# Nanobody replacements against Treponema nitrogen regulatory protein P-II

Target, the P-II protein: MFRAEIIANNSVQDDIIEVLEENIPGILYTIQPLAHGRGGNDYKLGSGTWPETNFILVSYIDDEDKDSVRAIIAAVKKRFPDEGIKLFFVRAED

Starting nanobody (VHH): DVQLQESGGGLVQAGGSLRLSCAASGSLLSFSSVGWWRQAPGKEREFVARILKRGILDLADSVKGRFTISIDSAENTLALQMNRLKPEDTAVYYCFARSWGSYWGQGTQVTVSS

The two are predicted to dock like this:
């Protein structure tokens, strides 16, 4: 079992959720919909415009779904190359 | 209920090719994802290749450039074209489908002799 952690700009939240639910029916997740932080692309943070906020999605997934989540996030990154999107996996036991 | 049936396994010399097929009792395009896993003796089952919605393809690093995965919608079969086979590719290959549940075929043996 893995914990998938997705930290991304709120602008891509709906796109990420849509692709996850489409490809992993019954996926369970928790979203913290407002998170402030510093991402890997500093030009979007502190630019003097309306600050963008991030969300944190956490999902505990079976081993069979890990590679699907990685492929899904890679596809979303290609569609939105300028948005901050990070994916982490942590090995988990319930 | 979902039934998956693999075919096309066998014995092949290193450097050779094989094409695996998987037939499903329902439309393959109705699953959220379809793919192939393999298990070598004494090892855990490992991911090989998968087709996801929206044309997303995923292949294990160990098979990229050698294996190709596709759906033949006319035949309703999932195919794995395996080229430049190595002895390390020797395993039982399982067809896999994901929807609300996970479904597995019975497996087909692929043996690559050196």

The site lay mainly on two helical stretches of the target, Glu18 to Asn23 and Asp63 to Ala75, along with loop residues Ile24, Pro25, Gly26 and Asp62. It mixed many acidic side chains with nonpolar ones such as Val19, Ala71 and Ile72.

Nothing here was measured: all structures and binding effects were computational predictions. Residues are numbered sequentially along each chain, without an antibody numbering scheme. Each variant was made from the best design so far, called the working design, and compared with it.

## 1. Ile56→Val

Binder Ile56, in CDR2, had no assignable contacts because the starting nanobody could not be placed reliably on the target. With valine, one carbon smaller, the binder was predicted to grip more loosely. Its placement was also uncertain, leaving no structural explanation, and the variant was dropped.

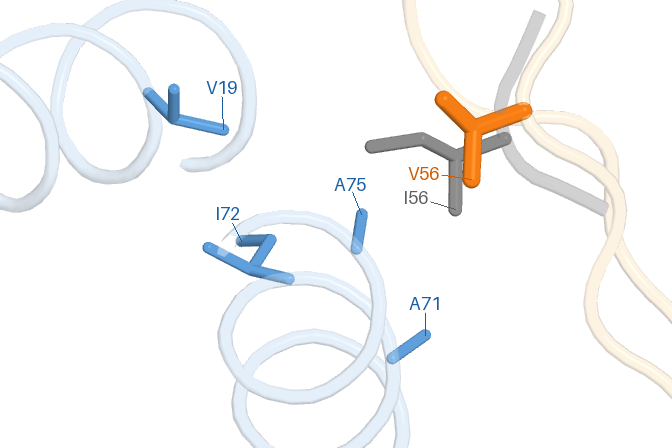
Ile56→Val near target Val19, Ala71, Ile72 and Ala75, with the old side chain gray, the new one orange and target residues blue. These views use one predicted model apiece and draw its polar contacts as dashes; the description keeps to bonds found in a majority of the models.

## 2. Leu52→Lys and Arg98→Ser

This pair added a positive charge to CDR2 and removed one from CDR3, at positions with no known partners. The predicted binding outcome was a loss. No dependable pose emerged, and neither replacement could be blamed individually.

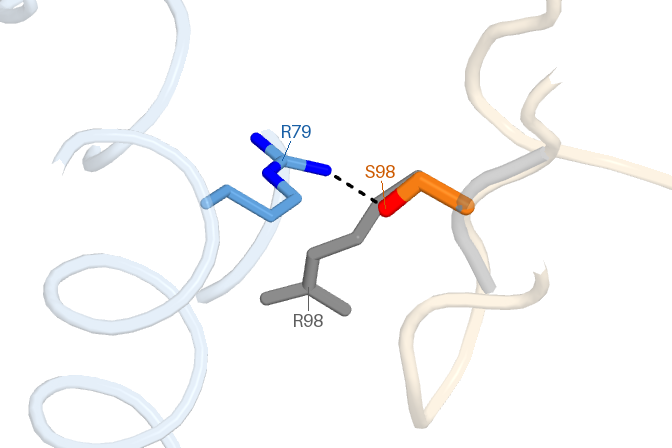
Arg98→Ser near target Arg79, with the old binder laid onto the new pose.

## 3. Ile56→Leu and Ser99→Pro

Leucine moved the side-chain branch at CDR2 position 56, while proline constrained the CDR3 backbone. Neither original residue had established contacts. The computed consequence for complex formation was unfavorable, and the model remained too uncertain to show why.

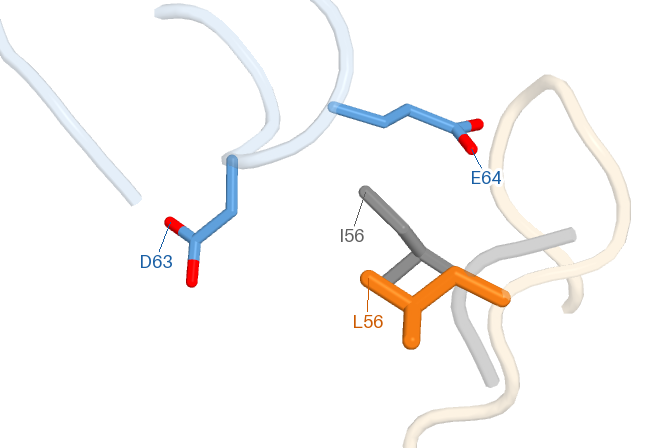
Ile56→Leu near target Asp63 and Glu64, with the old binder laid onto the new pose.

## 4. Ser32→Asn and Leu52→Tyr

Both side chains grew, to an amide in CDR1 and an aromatic ring in CDR2, from residues whose partners were unknown. Swapped into the working design, they impaired predicted binding. There were no trustworthy contacts to interpret.

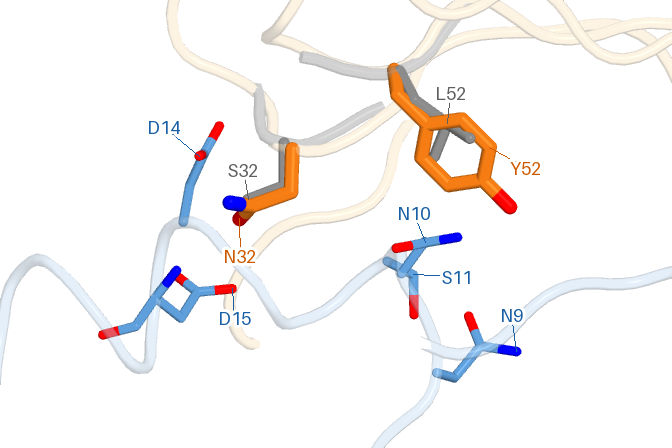
Leu52→Tyr and Ser32→Asn near target Asn9, Asn10, Ser11, Asp14 and Asp15, with the old binder laid onto the new pose.

## 5. Lys53→Arg and Arg98→Leu

CDR2 kept its charge at position 53, while CDR3 traded a charge for a hydrophobic group. Neither old residue had a defined partner. The prediction was a loss of affinity, with the pose unresolved and the two effects inseparable.

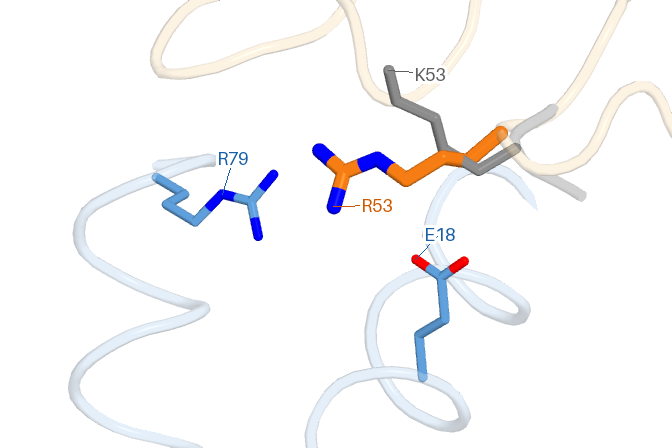
Lys53→Arg near target Glu18 and Arg79, with the old binder laid onto the new pose.

## 6. Leu52→Ile

Leu52, still without assigned contacts, became its isomer, which branches closer to the backbone. The binder was expected to hold the target less tightly. Shape may have mattered, but no reliable complex was available to support that idea.

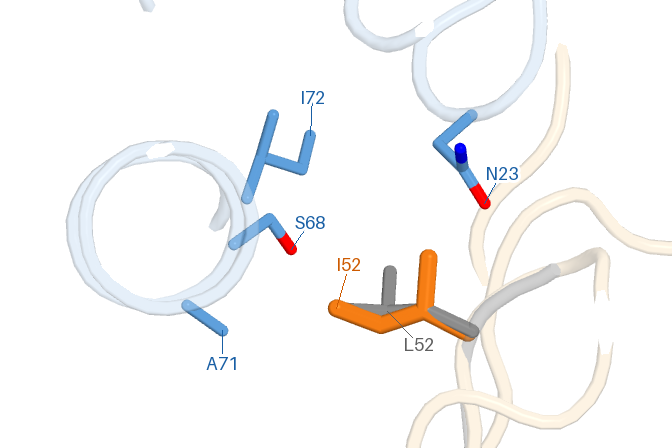
Leu52→Ile near target Asn23, Ser68, Ala71 and Ile72.

## 7. Leu52→Arg

The same leucine was exchanged for a long, positively charged side chain. Against the working design, the modelled outcome was a loss, again without a credible pose. Adding positive charge was apparently not enough in itself, even opposite an acidic site.

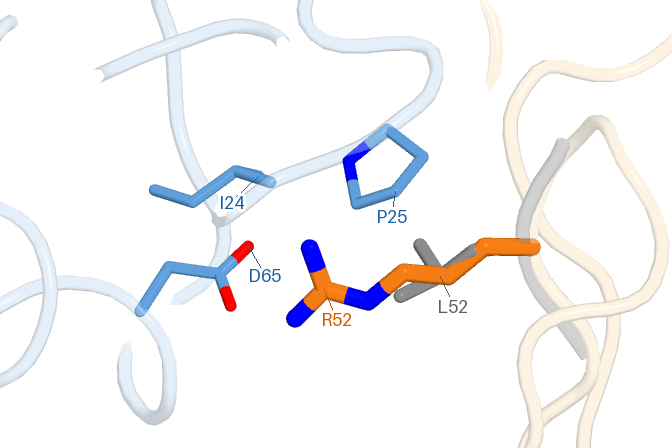
Leu52→Arg near target Ile24, Pro25 and Asp65, with the old binder laid onto the new pose.

## 8. Lys53→Glu

This reversed the charge of a CDR2 residue whose contacts were undetermined. Complex formation was predicted to suffer. Repulsion from the target's carboxylates was a plausible cause, though the uncertain placement could not confirm it.

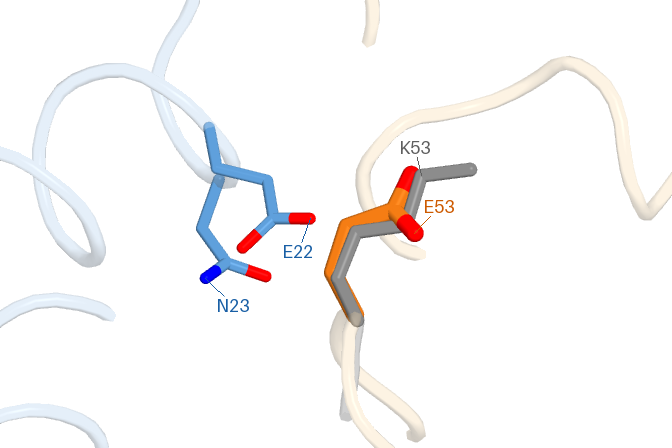
Lys53→Glu near target Glu22 and Asn23.

## 9. Arg54→Pro

Arg54 in CDR2 had no established partner either, and proline both removed its charge and restricted the loop. The replacement weakened computed binding. Without a settled pose, neither effect could be identified as the cause.

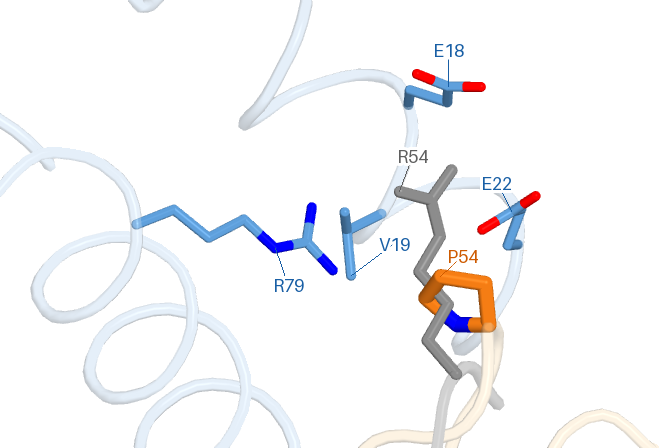
Arg54→Pro near target Glu18, Val19, Glu22 and Arg79.

## 10. Ser32→Asn and Arg54→Phe

Here asparagine in CDR1 accompanied an uncharged aromatic ring in CDR2, again at positions with unknown contacts. Predicted affinity fell. The binder found no convincing placement, so the loss went unexplained.

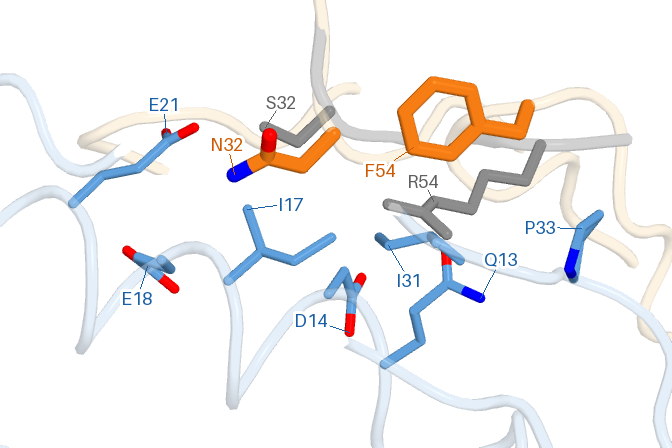
Arg54→Phe and Ser32→Asn near target Asp14, Ile17, Glu18 and Glu21, with the old binder laid onto the new pose.

## 11. Ser32→Asn and Arg54→Pro

The same asparagine was paired with proline, with the original residues' partners still undefined. This binder was predicted to grip more loosely and had no reliable pose. Proline alone had also lost ground, so asparagine's role was unclear. The starting sequence remained the working design.

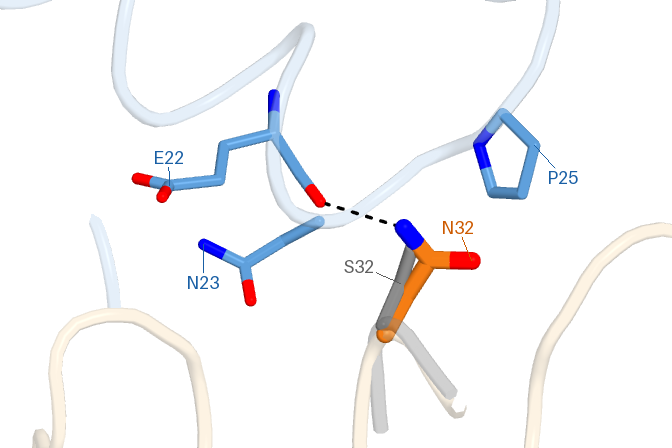
Ser32→Asn near target Glu22, Asn23 and Pro25.

## 12. Ser102→Lys

Ser102, a small CDR3 residue without assigned contacts, became long and positively charged. The predicted binding outcome was a gain, and the complex now had a confident pose.

Lys102 lay against target Asp62 and formed salt bridges with both Asp62 and Glu64. Reaching two neighboring carboxylates probably anchored the nanobody in one orientation. This variant became the working design.

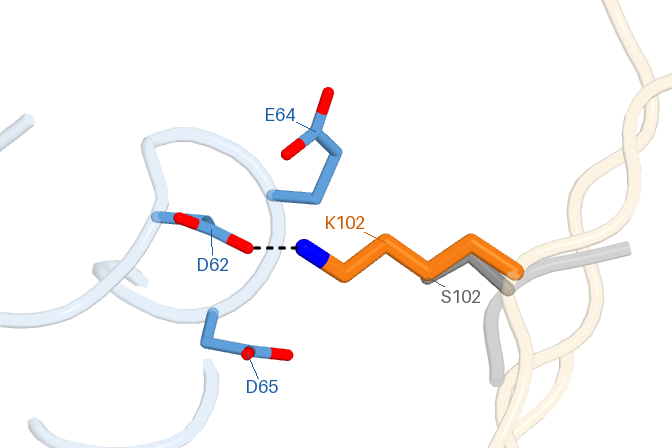
Ser102→Lys near target Asp62, Glu64 and Asp65.

## 13. Phe96→Met

Phe96, at the base of CDR3, rested against target Glu64. The computed consequence of methionine for complex formation was a large loss, and the pose became unreliable.

A rigid ring may have supported Glu64, one of the partners of binder Lys102, better than a flexible chain could. Phe96 was kept.

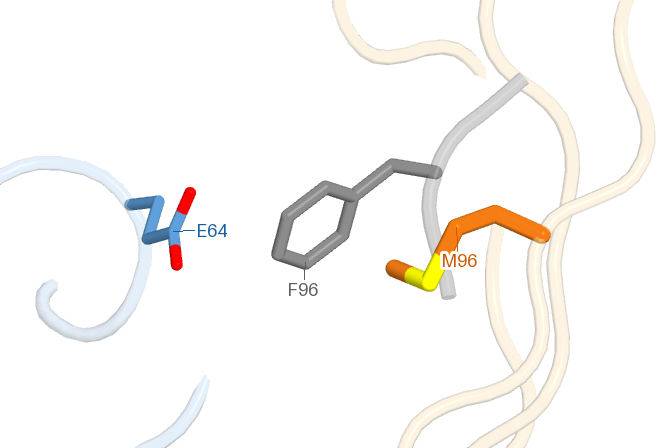
Phe96→Met near target Glu64.

## 14. Lys53→His

In the working design, binder Lys53 contacted target Glu22 and Asn23, and its backbone hydrogen-bonded to Asn23. Swapping in histidine severely impaired predicted binding and left no dependable pose.

Histidine is shorter, bulkier near the backbone and mostly neutral. It may have fitted this acidic edge less well than a flexible, positive lysine, consistent with the earlier loss for glutamate.

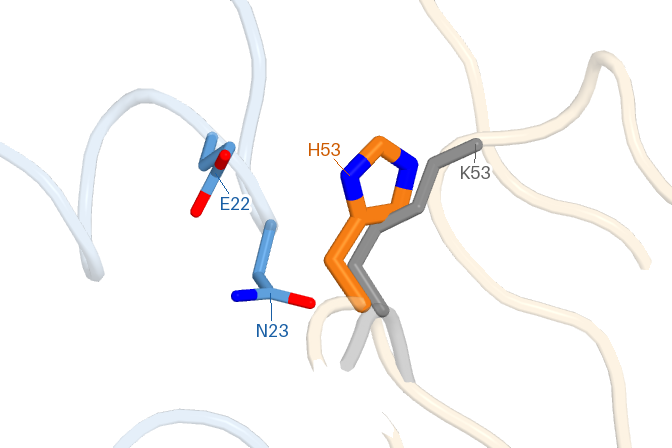
Lys53→His near target Glu22 and Asn23.

## 15. Ser32→Arg and Phe96→Tyr

Binder Ser32 hydrogen-bonded to the backbone of target Glu22 and sat against Asn23 and Pro25, while binder Phe96 touched target Glu64. The prediction for the pair was a large loss of affinity, with no secure placement.

Arginine might have crowded the space that serine occupied, or tyrosine's hydroxyl might have been poorly accommodated. The variant could not distinguish these possibilities and was discarded.

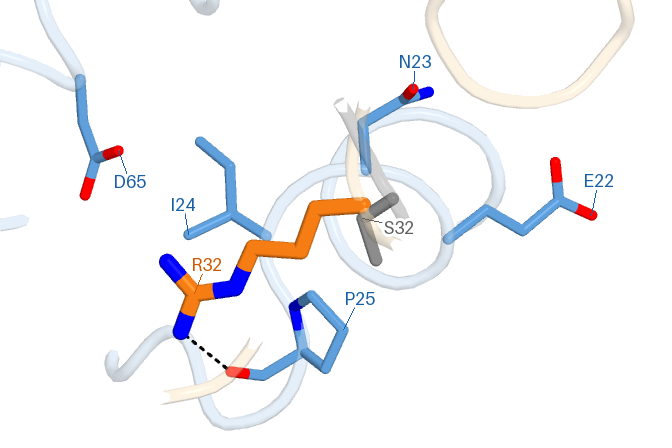
Ser32→Arg near target Glu22, Asn23, Ile24, Pro25 and Asp65.

## 16. Lys53→Pro

This replaced the lysine that lay along target Glu22 and Asn23 and made a backbone hydrogen bond to Asn23. With proline, the binder was expected to grip far more loosely, and its pose was no longer defined.

Proline lacks a backbone NH and could have distorted the loop. Since histidine also fared badly, losing lysine's reach and charge probably contributed too.

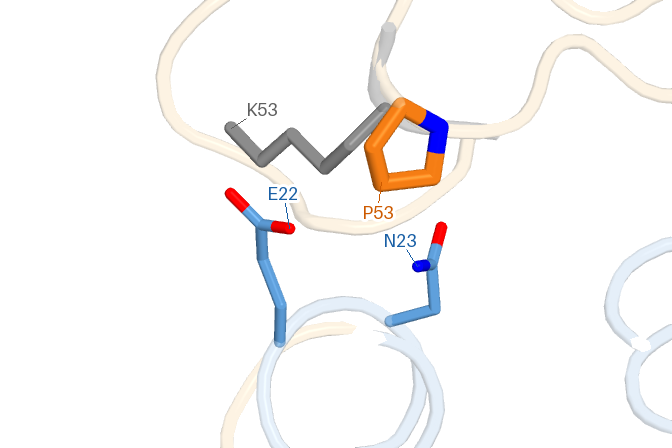
Lys53→Pro near target Glu22 and Asn23.

## 17. Asp58→Asn

Binder Asp58, in CDR2, touched target Ala71 and sat close to target Asp67, another negative charge. The modelled outcome for asparagine was a large gain.

Asn58 kept the Ala71 contact and hydrogen-bonded to the backbone of Asp67. Binder Leu52 also reached target Ile72 and binder Arg54 reached target Val19, although binder Arg50 stopped packing against target Ser68. Because asparagine is nearly the same size as aspartate, relief of charge repulsion was the likely driver, helped by the new bond. Asn58 joined Lys102 in the working design.

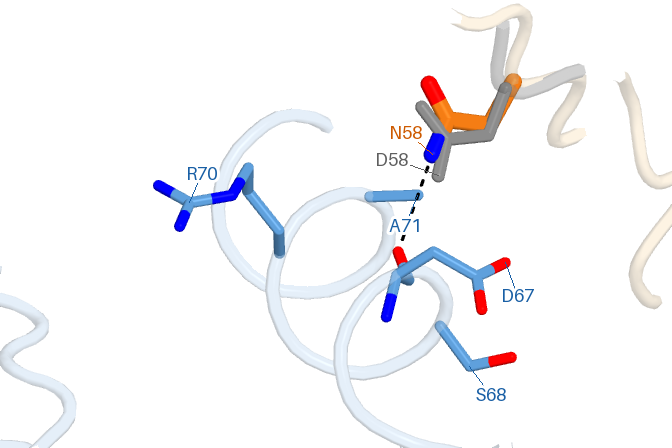
Asp58→Asn near target Asp67, Ser68, Arg70 and Ala71.

## 18. Arg54→Leu

Binder Arg54 formed salt bridges with target Glu18 and Glu22 and packed against Val19 and Glu22, though it also lay near the target's positive Arg79. Leucine was predicted to set complex formation back sharply.

Leu54 retained the packing but could make neither salt bridge. Elsewhere, binder Ser32 lost its hydrogen bond to target Glu22, binder Arg50 its salt bridge to target Asp67, and binder Leu52 its contact with target Ile72. Arginine's charge seemed to help seat the wider interface, in keeping with the losses in the proline and phenylalanine variants. Arg54 stayed.

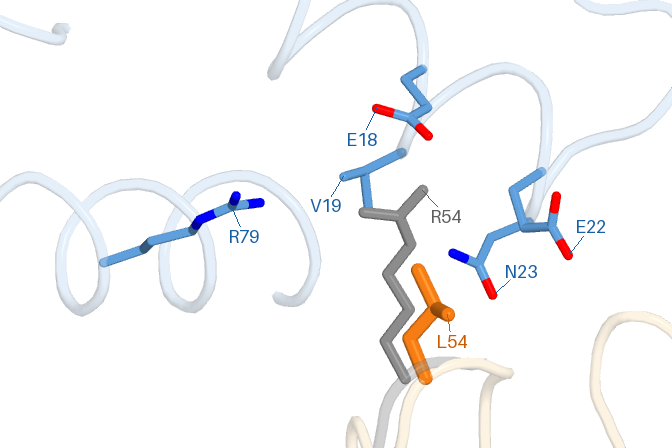
Arg54→Leu near target Glu18, Val19, Glu22, Asn23 and Arg79.

## 19. Ile56→Met and Asn58→Thr

Binder Ile56 rested on target Ala71 and Ala75, while binder Asn58 touched Ala71 and hydrogen-bonded to the Asp67 backbone. Swapped in together, methionine and threonine boosted predicted binding.

Met56 packed against target Val19, Ile72 and Ala75, bridging the two helices. Thr58 kept the Ala71 contact but not the hydrogen bond. Binder Arg98 gained a hydrogen bond to the backbone of target Pro25, and binder Arg54 left target Val19.

Methionine's reach may have filled the nonpolar patch better, while threonine kept position 58 neutral. Neither was tested alone, so the gain belonged to the pair, and both were carried forward.

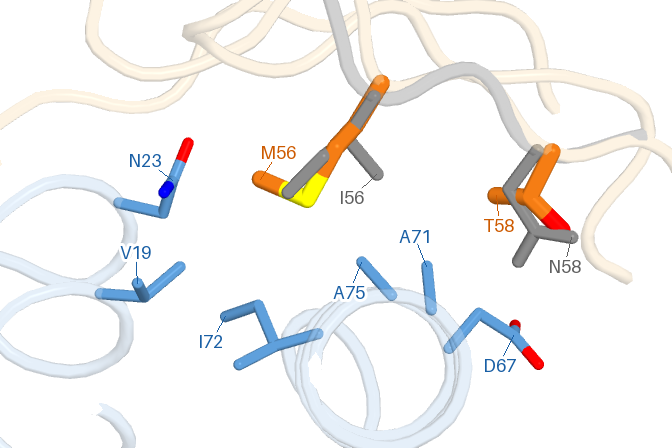
Ile56→Met and Asn58→Thr near target Val19, Asn23, Asp67, Ala71, Ile72 and Ala75.

## The best design and what the predictions favored

The best design carried Met56, Thr58 and Lys102. Its modelled interface was confident, and it was predicted to bind far better than the starting nanobody.

Final sequence: DVQLQESGGGLVQAGGSLRLSCAASGSLLSFSSVGWWRQAPGKEREFVARILKRGMLTLADSVKGRFTISIDSAENTLALQMNRLKPEDTAVYYCFARSWGKYWGQGTQVTVSS

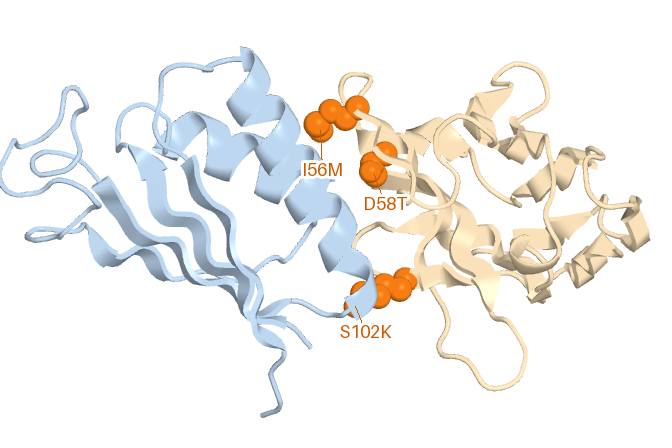
The whole final complex, with the target pale blue, the binder pale orange and the side chains that differ from the start as orange spheres.

The predictions favored long, positive side chains where they could reach particular target carboxylates: Lys102 at Asp62 and Glu64, and Arg54 at Glu22. Binder Arg98 also paired with target Asp65, though it was never replaced alone. Opposite target Asp67, they favored a neutral residue at binder position 58.

The target's nonpolar patch suited hydrophobic side chains, with binder Leu52 against Ile72 and Met56 across Val19, Ile72 and Ala75. Binder Phe96 lay against target Glu64 alongside framework Trp37 and Trp104. Near target Glu22 and Asn23, the models supported keeping binder Lys53 and, less conclusively, the small, hydrogen-bonding Ser32.

The predictions argued against an acidic residue at binder position 53 or 58, proline at 53 or 54, histidine at 53, methionine at 96, and trading Arg54's charge for hydrophobic packing alone.